How does a small helical protein grip a surface where greasy side chains, exposed backbone and charges of both signs lie close together? It has to cover the nonpolar patches while giving any polar group it buries a substitute for water. That is the problem posed by this site on a bacterial pyridoxamine 5'-phosphate oxidase family protein.

The target sequence: MLEPKLIEILTTPPDAAVAIATQGRGGAHLVNSWNSYIEVYEGDKLLVPVGRMEQTEKNLREDPRILVTICHRDVEGWHYKGTGFLIRGEGVFVKEGPPYEIIKGRFPWARAALVIKVGEVEQTL

The starting design, a 67-residue minibinder: SMTPEEVDAYFDVHMKALDRALKQDPESQRFVIDKALRFLARNYESLGPDRRKSLLKAIRAVAKALN

Structure prediction before any mutation:
Amino acid sequence: MLEPKLIEILTTPPDAAVAIATQGRGGAHLVNSWNSYIEVYEGDKLLVPVGRMEQTEKNLREDPRILVTICHRDVEGWHYKGTGFLIRGEGVFVKEGPPYEIIKGRFPWARAALVIKVGEVEQTL
Amino acid sequence: SMTPEEVDAYFDVHMKALDRALKQDPESQRFVIDKALRFLARNYESLGPDRRKSLLKAIRAVAKALN
């Protein structure tokens, strides 16, 4: 089960940037998304719409490890307003099936869905 | 599909977000409505009739405030 506090970040306006890191031969590669774009799937997966993300796709084919970080200033943290998470998991791009249909239905511009199987979730604030 | 415990916890998150949205700007209201509708659709069977009714009522209230 993904932590309710993380779900709160994904459900709380306004848009907060999401950073997605993958491991490439030339080092780490980062791309962005938004908390509003992320869908929770089957309780342990995050779905992200893919526009370009060509290097991210390339990296994940060779090494499926993925890091995601998100912060939200308006969600209560341990001591103060504002909290964030580091998420470790494995990612894959899919171009068919239910995760793809979910993403494509919401984001017609998406060429794929990035499916992140969440392994570890660490609150950072 | 999520477990009953997961559905219950996430339902509470959405209900609280919808309640806060009543007094928020239209962009925030649309954000929260969209999230709640997608949650409802994806978890329709797991939510059961009482939670479905509560979510729909809360969504409608925010939508009314938006108009």

All structures and binding effects here are computed, and none has been measured. Each candidate mutates the baseline, meaning the best binder so far.

## Candidate 1: F31R and D34E

The binder's Phe31 lies against the target's Thr11, Thr12, Pro13, Asp15, Asn35 and Ser36, while its Asp34 pairs with target Arg106. What happens with arginine and glutamate in their places?

Result: Predicted binding is greatly reduced, and the binder cannot be placed reliably. Swapping a snug ring for a charge is a plausible cause, though D34E may contribute.

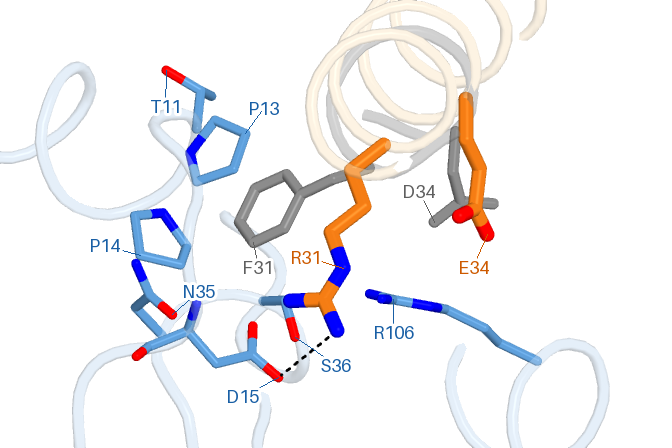
F31R and D34E near target Thr11, Pro13, Ser36 and Arg106, with old side chains gray, new ones orange and target residues blue. Here and below, any dashes link polar atoms that lie close in one sampled model; a bond that most other predictions lack is treated as absent in the text.

## Candidate 2: K35R

The binder's Lys35 hydrogen-bonds to the target backbone at Leu10, Asn35, Ser36 and Ile38. How does arginine compare?

Result: Predicted binding is essentially unchanged, so lysine stays. Arginine loses the bond to target Asn35 and pairs with target Glu39, which binder Arg38 releases. Either positive side chain seems able to serve this cluster of backbone oxygens.

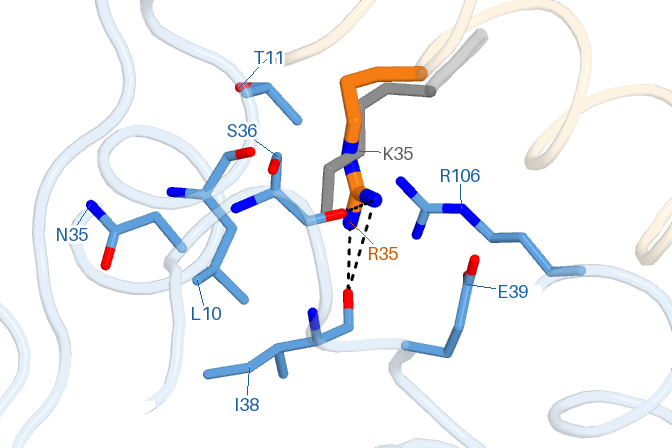
K35R among target Leu10, Asn35, Ser36, Ile38 and Glu39.

## Candidate 3: A17Y

Ala17, in the binder's first helix, only grazes target Thr11. What does tyrosine do there?

Result: It reduces predicted binding. Tyrosine hydrogen-bonds to target Glu8 and leans on Thr11 and Thr12, and binder Lys16 also pairs with Glu8. These added contacts don't explain the loss; perhaps the ring is too bulky.

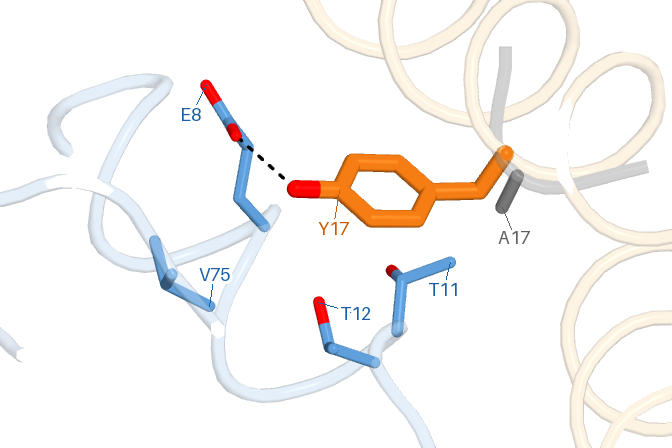
A17Y beside target Glu8, Thr11 and Thr12.

## Candidate 4: A17V

What if the same binder alanine, at the edge of target Thr11, becomes valine?

Result: Predicted binding is improved, and A17V enters the baseline. Valine merely brushes target Thr11 and Thr12, but binder Lys16 and Arg20 now both form salt bridges with target Glu8. A compact nonpolar group may help seat this helix.

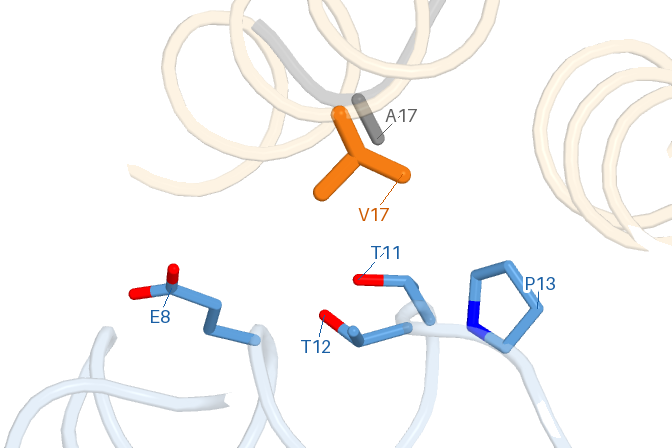
A17V beside target Glu8, Thr11, Thr12 and Pro13.

## Candidate 5: K16E and R42H

Binder Lys16 pairs with target Glu8, and binder Arg42 pairs with target Glu39 while resting against Ile102. How do glutamate and histidine fare?

Result: The pair reduces predicted binding. Glu16 puts a like charge beside target Glu8, and His42 keeps the Ile102 contact without the salt bridge. Both probably weaken the charge match, even though binder Arg38 regains target Glu39.

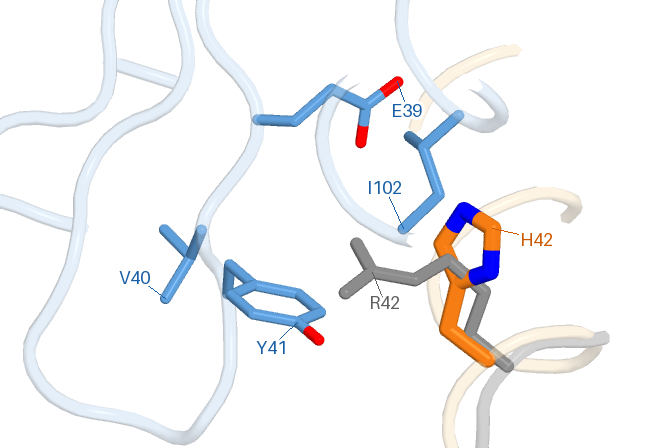
R42H near target Glu39 and Ile102.

## Candidate 6: V17E

The binder's Val17 lightly contacts target Thr11 and Thr12. What is the effect of glutamate?

Result: Predicted binding is sharply reduced. Glutamate hydrogen-bonds to target Thr12 but sits near the negative Glu8, which loses its salt bridge with binder Arg20. Repulsion likely outweighs the new bond.

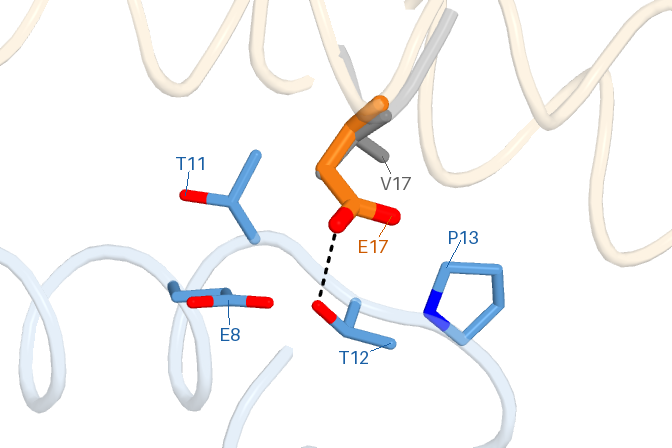
V17E beside target Glu8, Thr11 and Thr12.

## Candidate 7: E6Y and Y10M

Binder Glu6 touches target Met1. Binder Tyr10 covers target Met1 and Ile7 and hydrogen-bonds to the Leu2 backbone. What follows from tyrosine at 6 and methionine at 10?

Result: No dependable complex emerges, and predicted binding is heavily reduced. Methionine lacks both the ring and the hydroxyl of Tyr10, which may matter, but the new bulk at 6 could too.

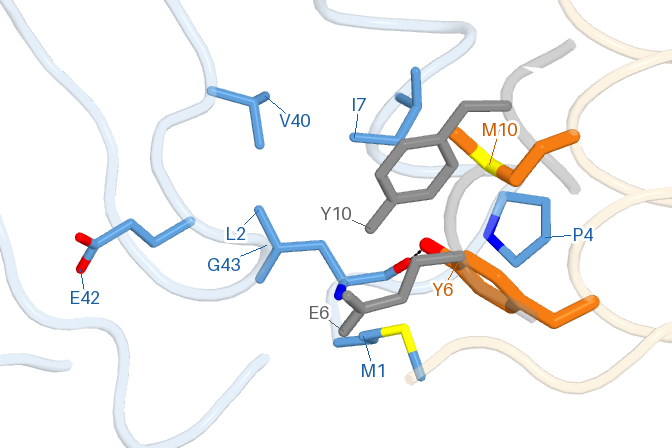
E6Y and Y10M near target Met1, Leu2, Ile7 and Gly43.

## Candidate 8: Y10Q and D34S

The binder's Tyr10 meets target Met1, Leu2 and Ile7, and its Asp34 pairs with target Arg106. How do glutamine and serine compare?

Result: Here predicted binding is reduced. Gln10 retains only target Ile7, and Ser34 makes no lasting contact. A looser hold on the target's N-terminus is a likely cost, although the two mutations cannot be separated.

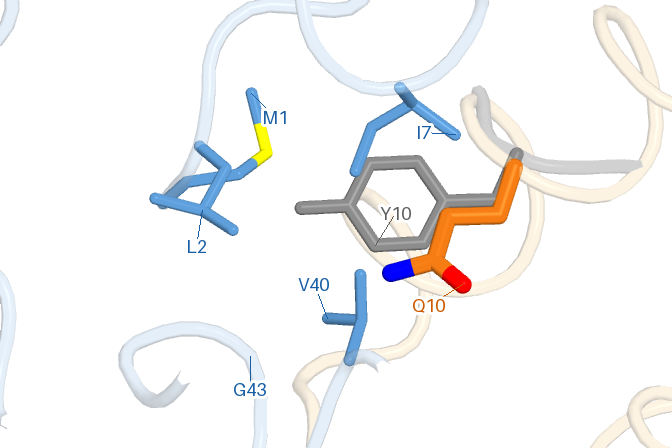
Y10Q near target Met1, Leu2 and Ile7.

## Candidate 9: Y44R and L66M

Neither Tyr44, in the binder's second helix, nor Leu66, in its third, consistently touches the target. What do arginine and methionine change?

Result: Predicted binding is improved, and both are carried forward. Neither new residue engages the target, so the effect is presumably indirect. Binder Tyr10 gains a hydrogen bond to the target's Gly43 backbone and binder Arg38 regains target Glu39. Meanwhile, binder Asp34 lets go of target Arg106, suggesting that this bridge is dispensable.

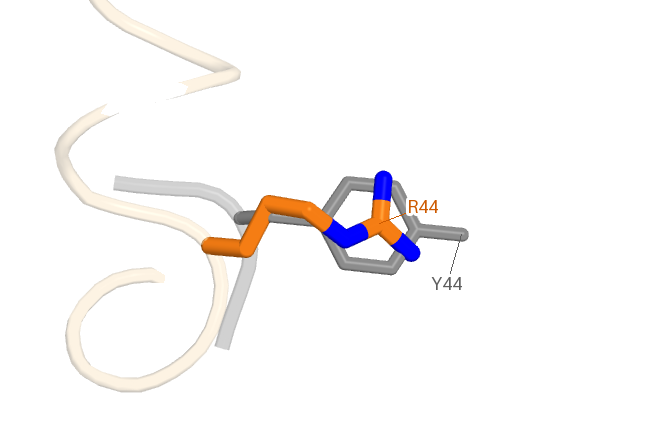
Y44R, with no target residue close enough to be drawn.

## Candidate 10: S28R and F31W

Binder Ser28 touches target Pro13, and binder Phe31 now lies against target Thr11, Thr12, Pro13 and Ser36. What happens with the larger arginine and tryptophan?

Result: Predicted binding is about the same, and neither is kept. Arg28 still touches target Pro13, while Trp31 retains its neighbors except Thr11. Another aromatic ring appears tolerable, at least in this pairing.

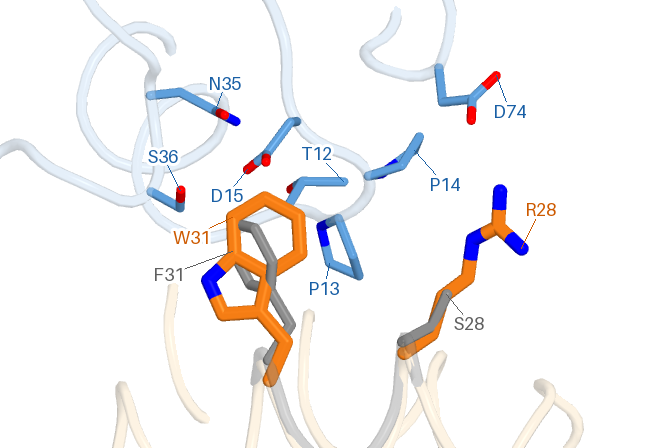
S28R and F31W near target Thr12, Pro13 and Ser36.

## Candidate 11: R20E

The binder's Arg20 forms a salt bridge with target Glu8. What does reversing its charge do?

Result: The reversal reduces predicted binding. Glu20 finds no stable partner on the target. This lone mutation supports the inference that Glu8 favors a positive neighbor.

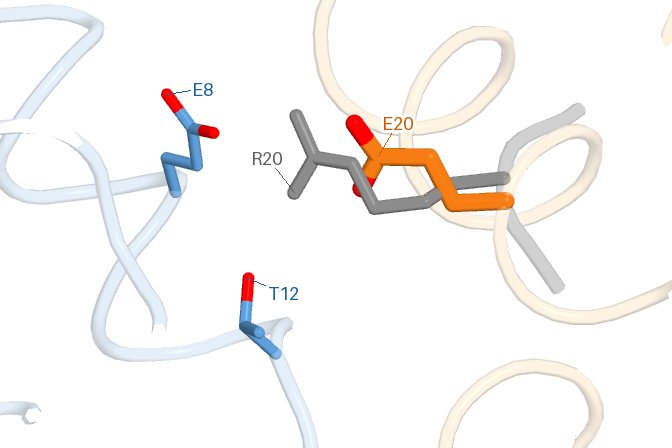
R20E near target Glu8 and Thr12.

## Candidate 12: F31M and R38K

Binder Phe31 sits against the target's Thr11–Pro13 stretch and Ser36, while binder Arg38 pairs with target Glu39 and lies alongside Arg106. How do methionine and lysine perform?

Result: Predicted binding is much reduced. Met31 touches the same residues as the ring did, though perhaps less snugly. Lys38 loses the salt bridge yet stays near the positive target Arg106. Either could account for the drop.

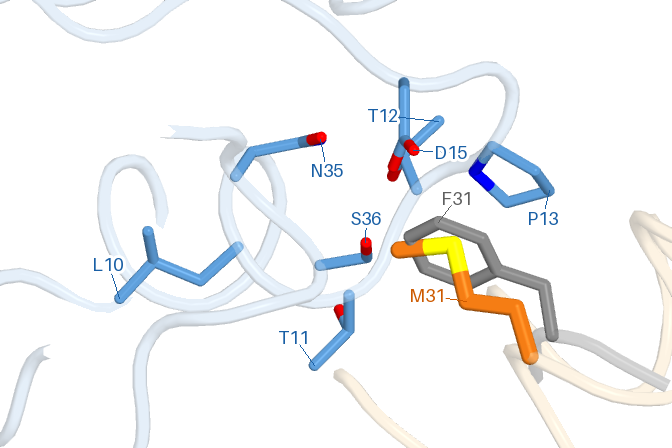
F31M among target Thr11, Thr12, Pro13 and Ser36.

## Candidate 13: F31G and R38M

What if binder Phe31, beside target Pro13, becomes glycine, and binder Arg38, the partner of target Glu39, becomes methionine?

Result: Predicted binding is greatly reduced, with no trustworthy placement of the binder. Glycine removes the ring and tends to loosen helices, while methionine cannot form a salt bridge. Both may contribute.

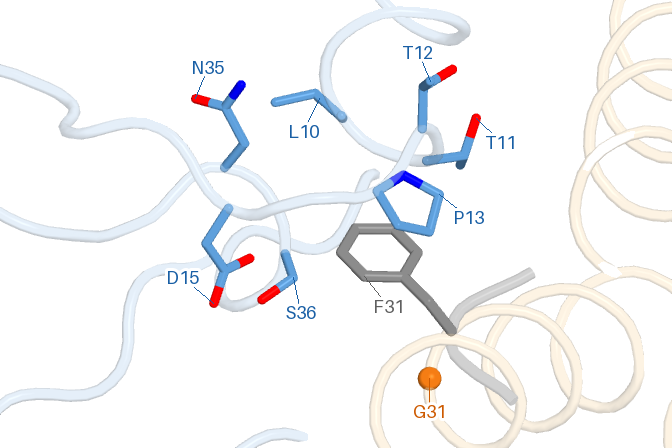
F31G near target Thr11, Thr12, Pro13 and Ser36.

## Candidate 14: K16D and F31T

The binder's Lys16 pairs with target Glu8, and its Phe31 spans target Thr11, Thr12, Pro13 and Ser36. What comes of aspartate and threonine?

Result: Together they leave predicted binding sharply reduced. Asp16 brings a like charge to target Glu8, and Thr31 scarcely reaches Ser36. Repulsion and lost packing probably add up.

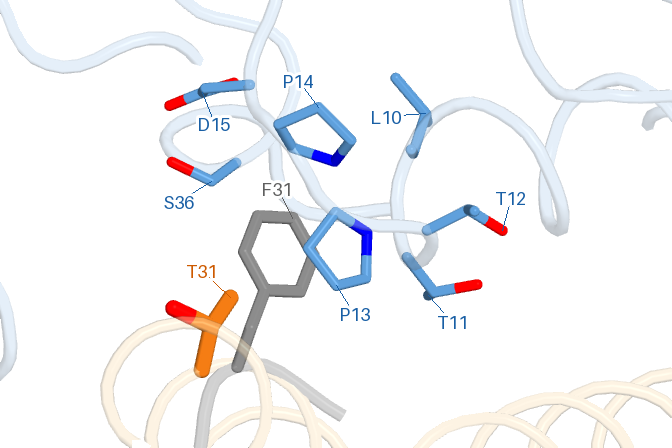
F31T near target Thr11, Thr12, Pro13 and Ser36.

## Candidate 15: E6A and S46G

Binder Glu6 now touches target Met1 and Gly43, while binder Ser46 has no regular contact. How does the design respond to alanine and glycine?

Result: Predicted binding is improved, and both join the baseline. Ala6 still touches target Met1, and Gly46 stays out of contact. Binder Met2 gains target Glu42, and binder Tyr10 shifts from target Met1 and Gly43 toward Leu2. Removing a negative charge near the target's Glu42 and Asp44 may help, but neither mutation is tested alone.

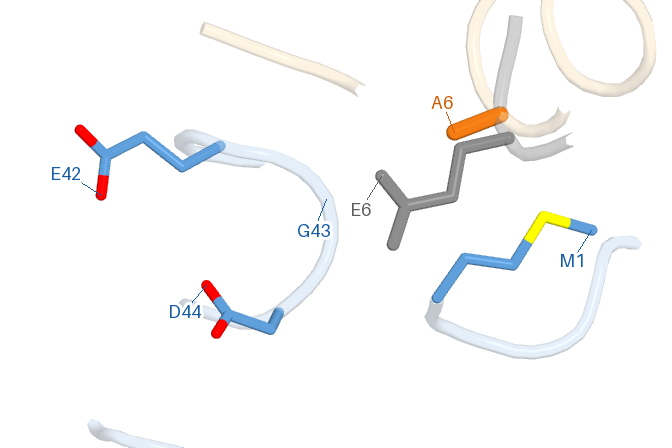
E6A near target Met1, Glu42, Gly43 and Asp44.

## Candidate 16: K35R

In this baseline, binder Lys35 hydrogen-bonds to the target backbone at Leu10, Asn35 and Ile38. What does arginine do in this setting?

Result: Predicted binding is effectively unchanged, and lysine remains. Arginine preserves those bonds and adds a salt bridge to target Glu39, but loses contact with Ser36. The backbone bonds, which both residues supply, may be what counts.

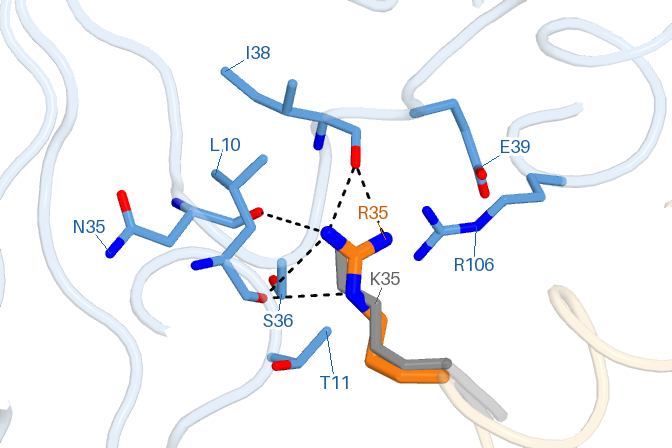
K35R among target Leu10, Asn35, Ile38 and Glu39.

## Candidate 17: M2Y and R42G

Binder Met2 rests against target Glu42 and Gly43, and binder Arg42 engages target Glu39 and Ile102. What do tyrosine and glycine bring?

Result: Predicted binding is greatly reduced. Tyr2 adds a hydrogen bond to the target's Val40 backbone, but Gly42 gives up the arginine's contacts. That loss, along with a more flexible helix, is the likelier cause, though it is not isolated.

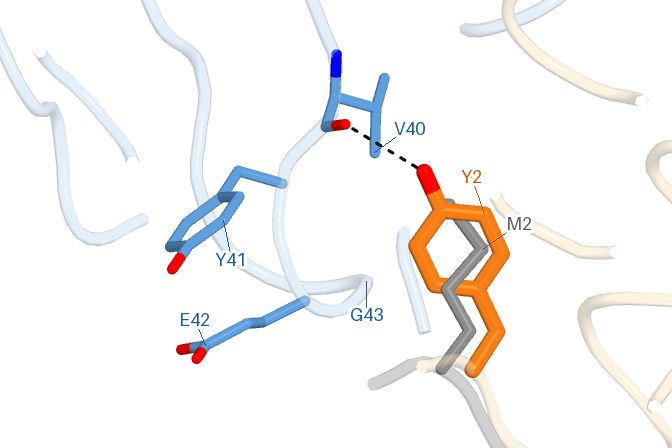
M2Y near target Val40, Glu42 and Gly43.

## The overall best

Candidate 15 is the best design, carrying E6A, A17V, Y44R, S46G and L66M. Its predicted binding is greatly improved over the start, and its interface is modelled with confidence.

Its sequence: SMTPEAVDAYFDVHMKVLDRALKQDPESQRFVIDKALRFLARNREGLGPDRRKSLLKAIRAVAKAMN

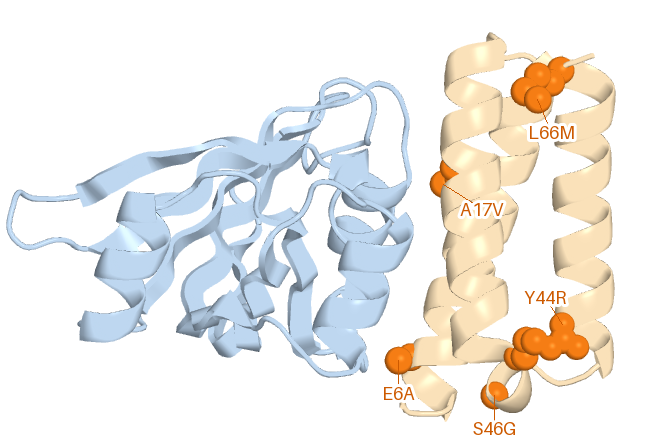
The whole final complex, with the target pale blue, the binder pale orange and side chains that differ from the start as orange spheres.

## What this target wants

The predictions favor an aromatic ring at binder position 31, against the target's Thr11–Pro13 stretch and Ser36, and tyrosine at 10, against target Leu2 and Ile7. Both preferences rest on paired mutations. Binder position 35 suits lysine or arginine, donating hydrogen bonds to the target backbone.

Around these anchors, the predictions favor positive side chains facing the target's acids: binder Lys16 and Arg20 for Glu8, and binder Arg38 and Arg42 for Glu39. Compact, nonpolar valine is the best residue tried at binder position 17, and alanine at 6 belongs to a favorable pair.

They disfavor acids at binder positions 16, 17 and 20, tyrosine at 17, and combinations that remove the rings at 10 or 31 or the arginines at 38 or 42. An extra hydrogen bond or salt bridge does not guarantee better predicted binding, and mutations away from the interface can still improve it.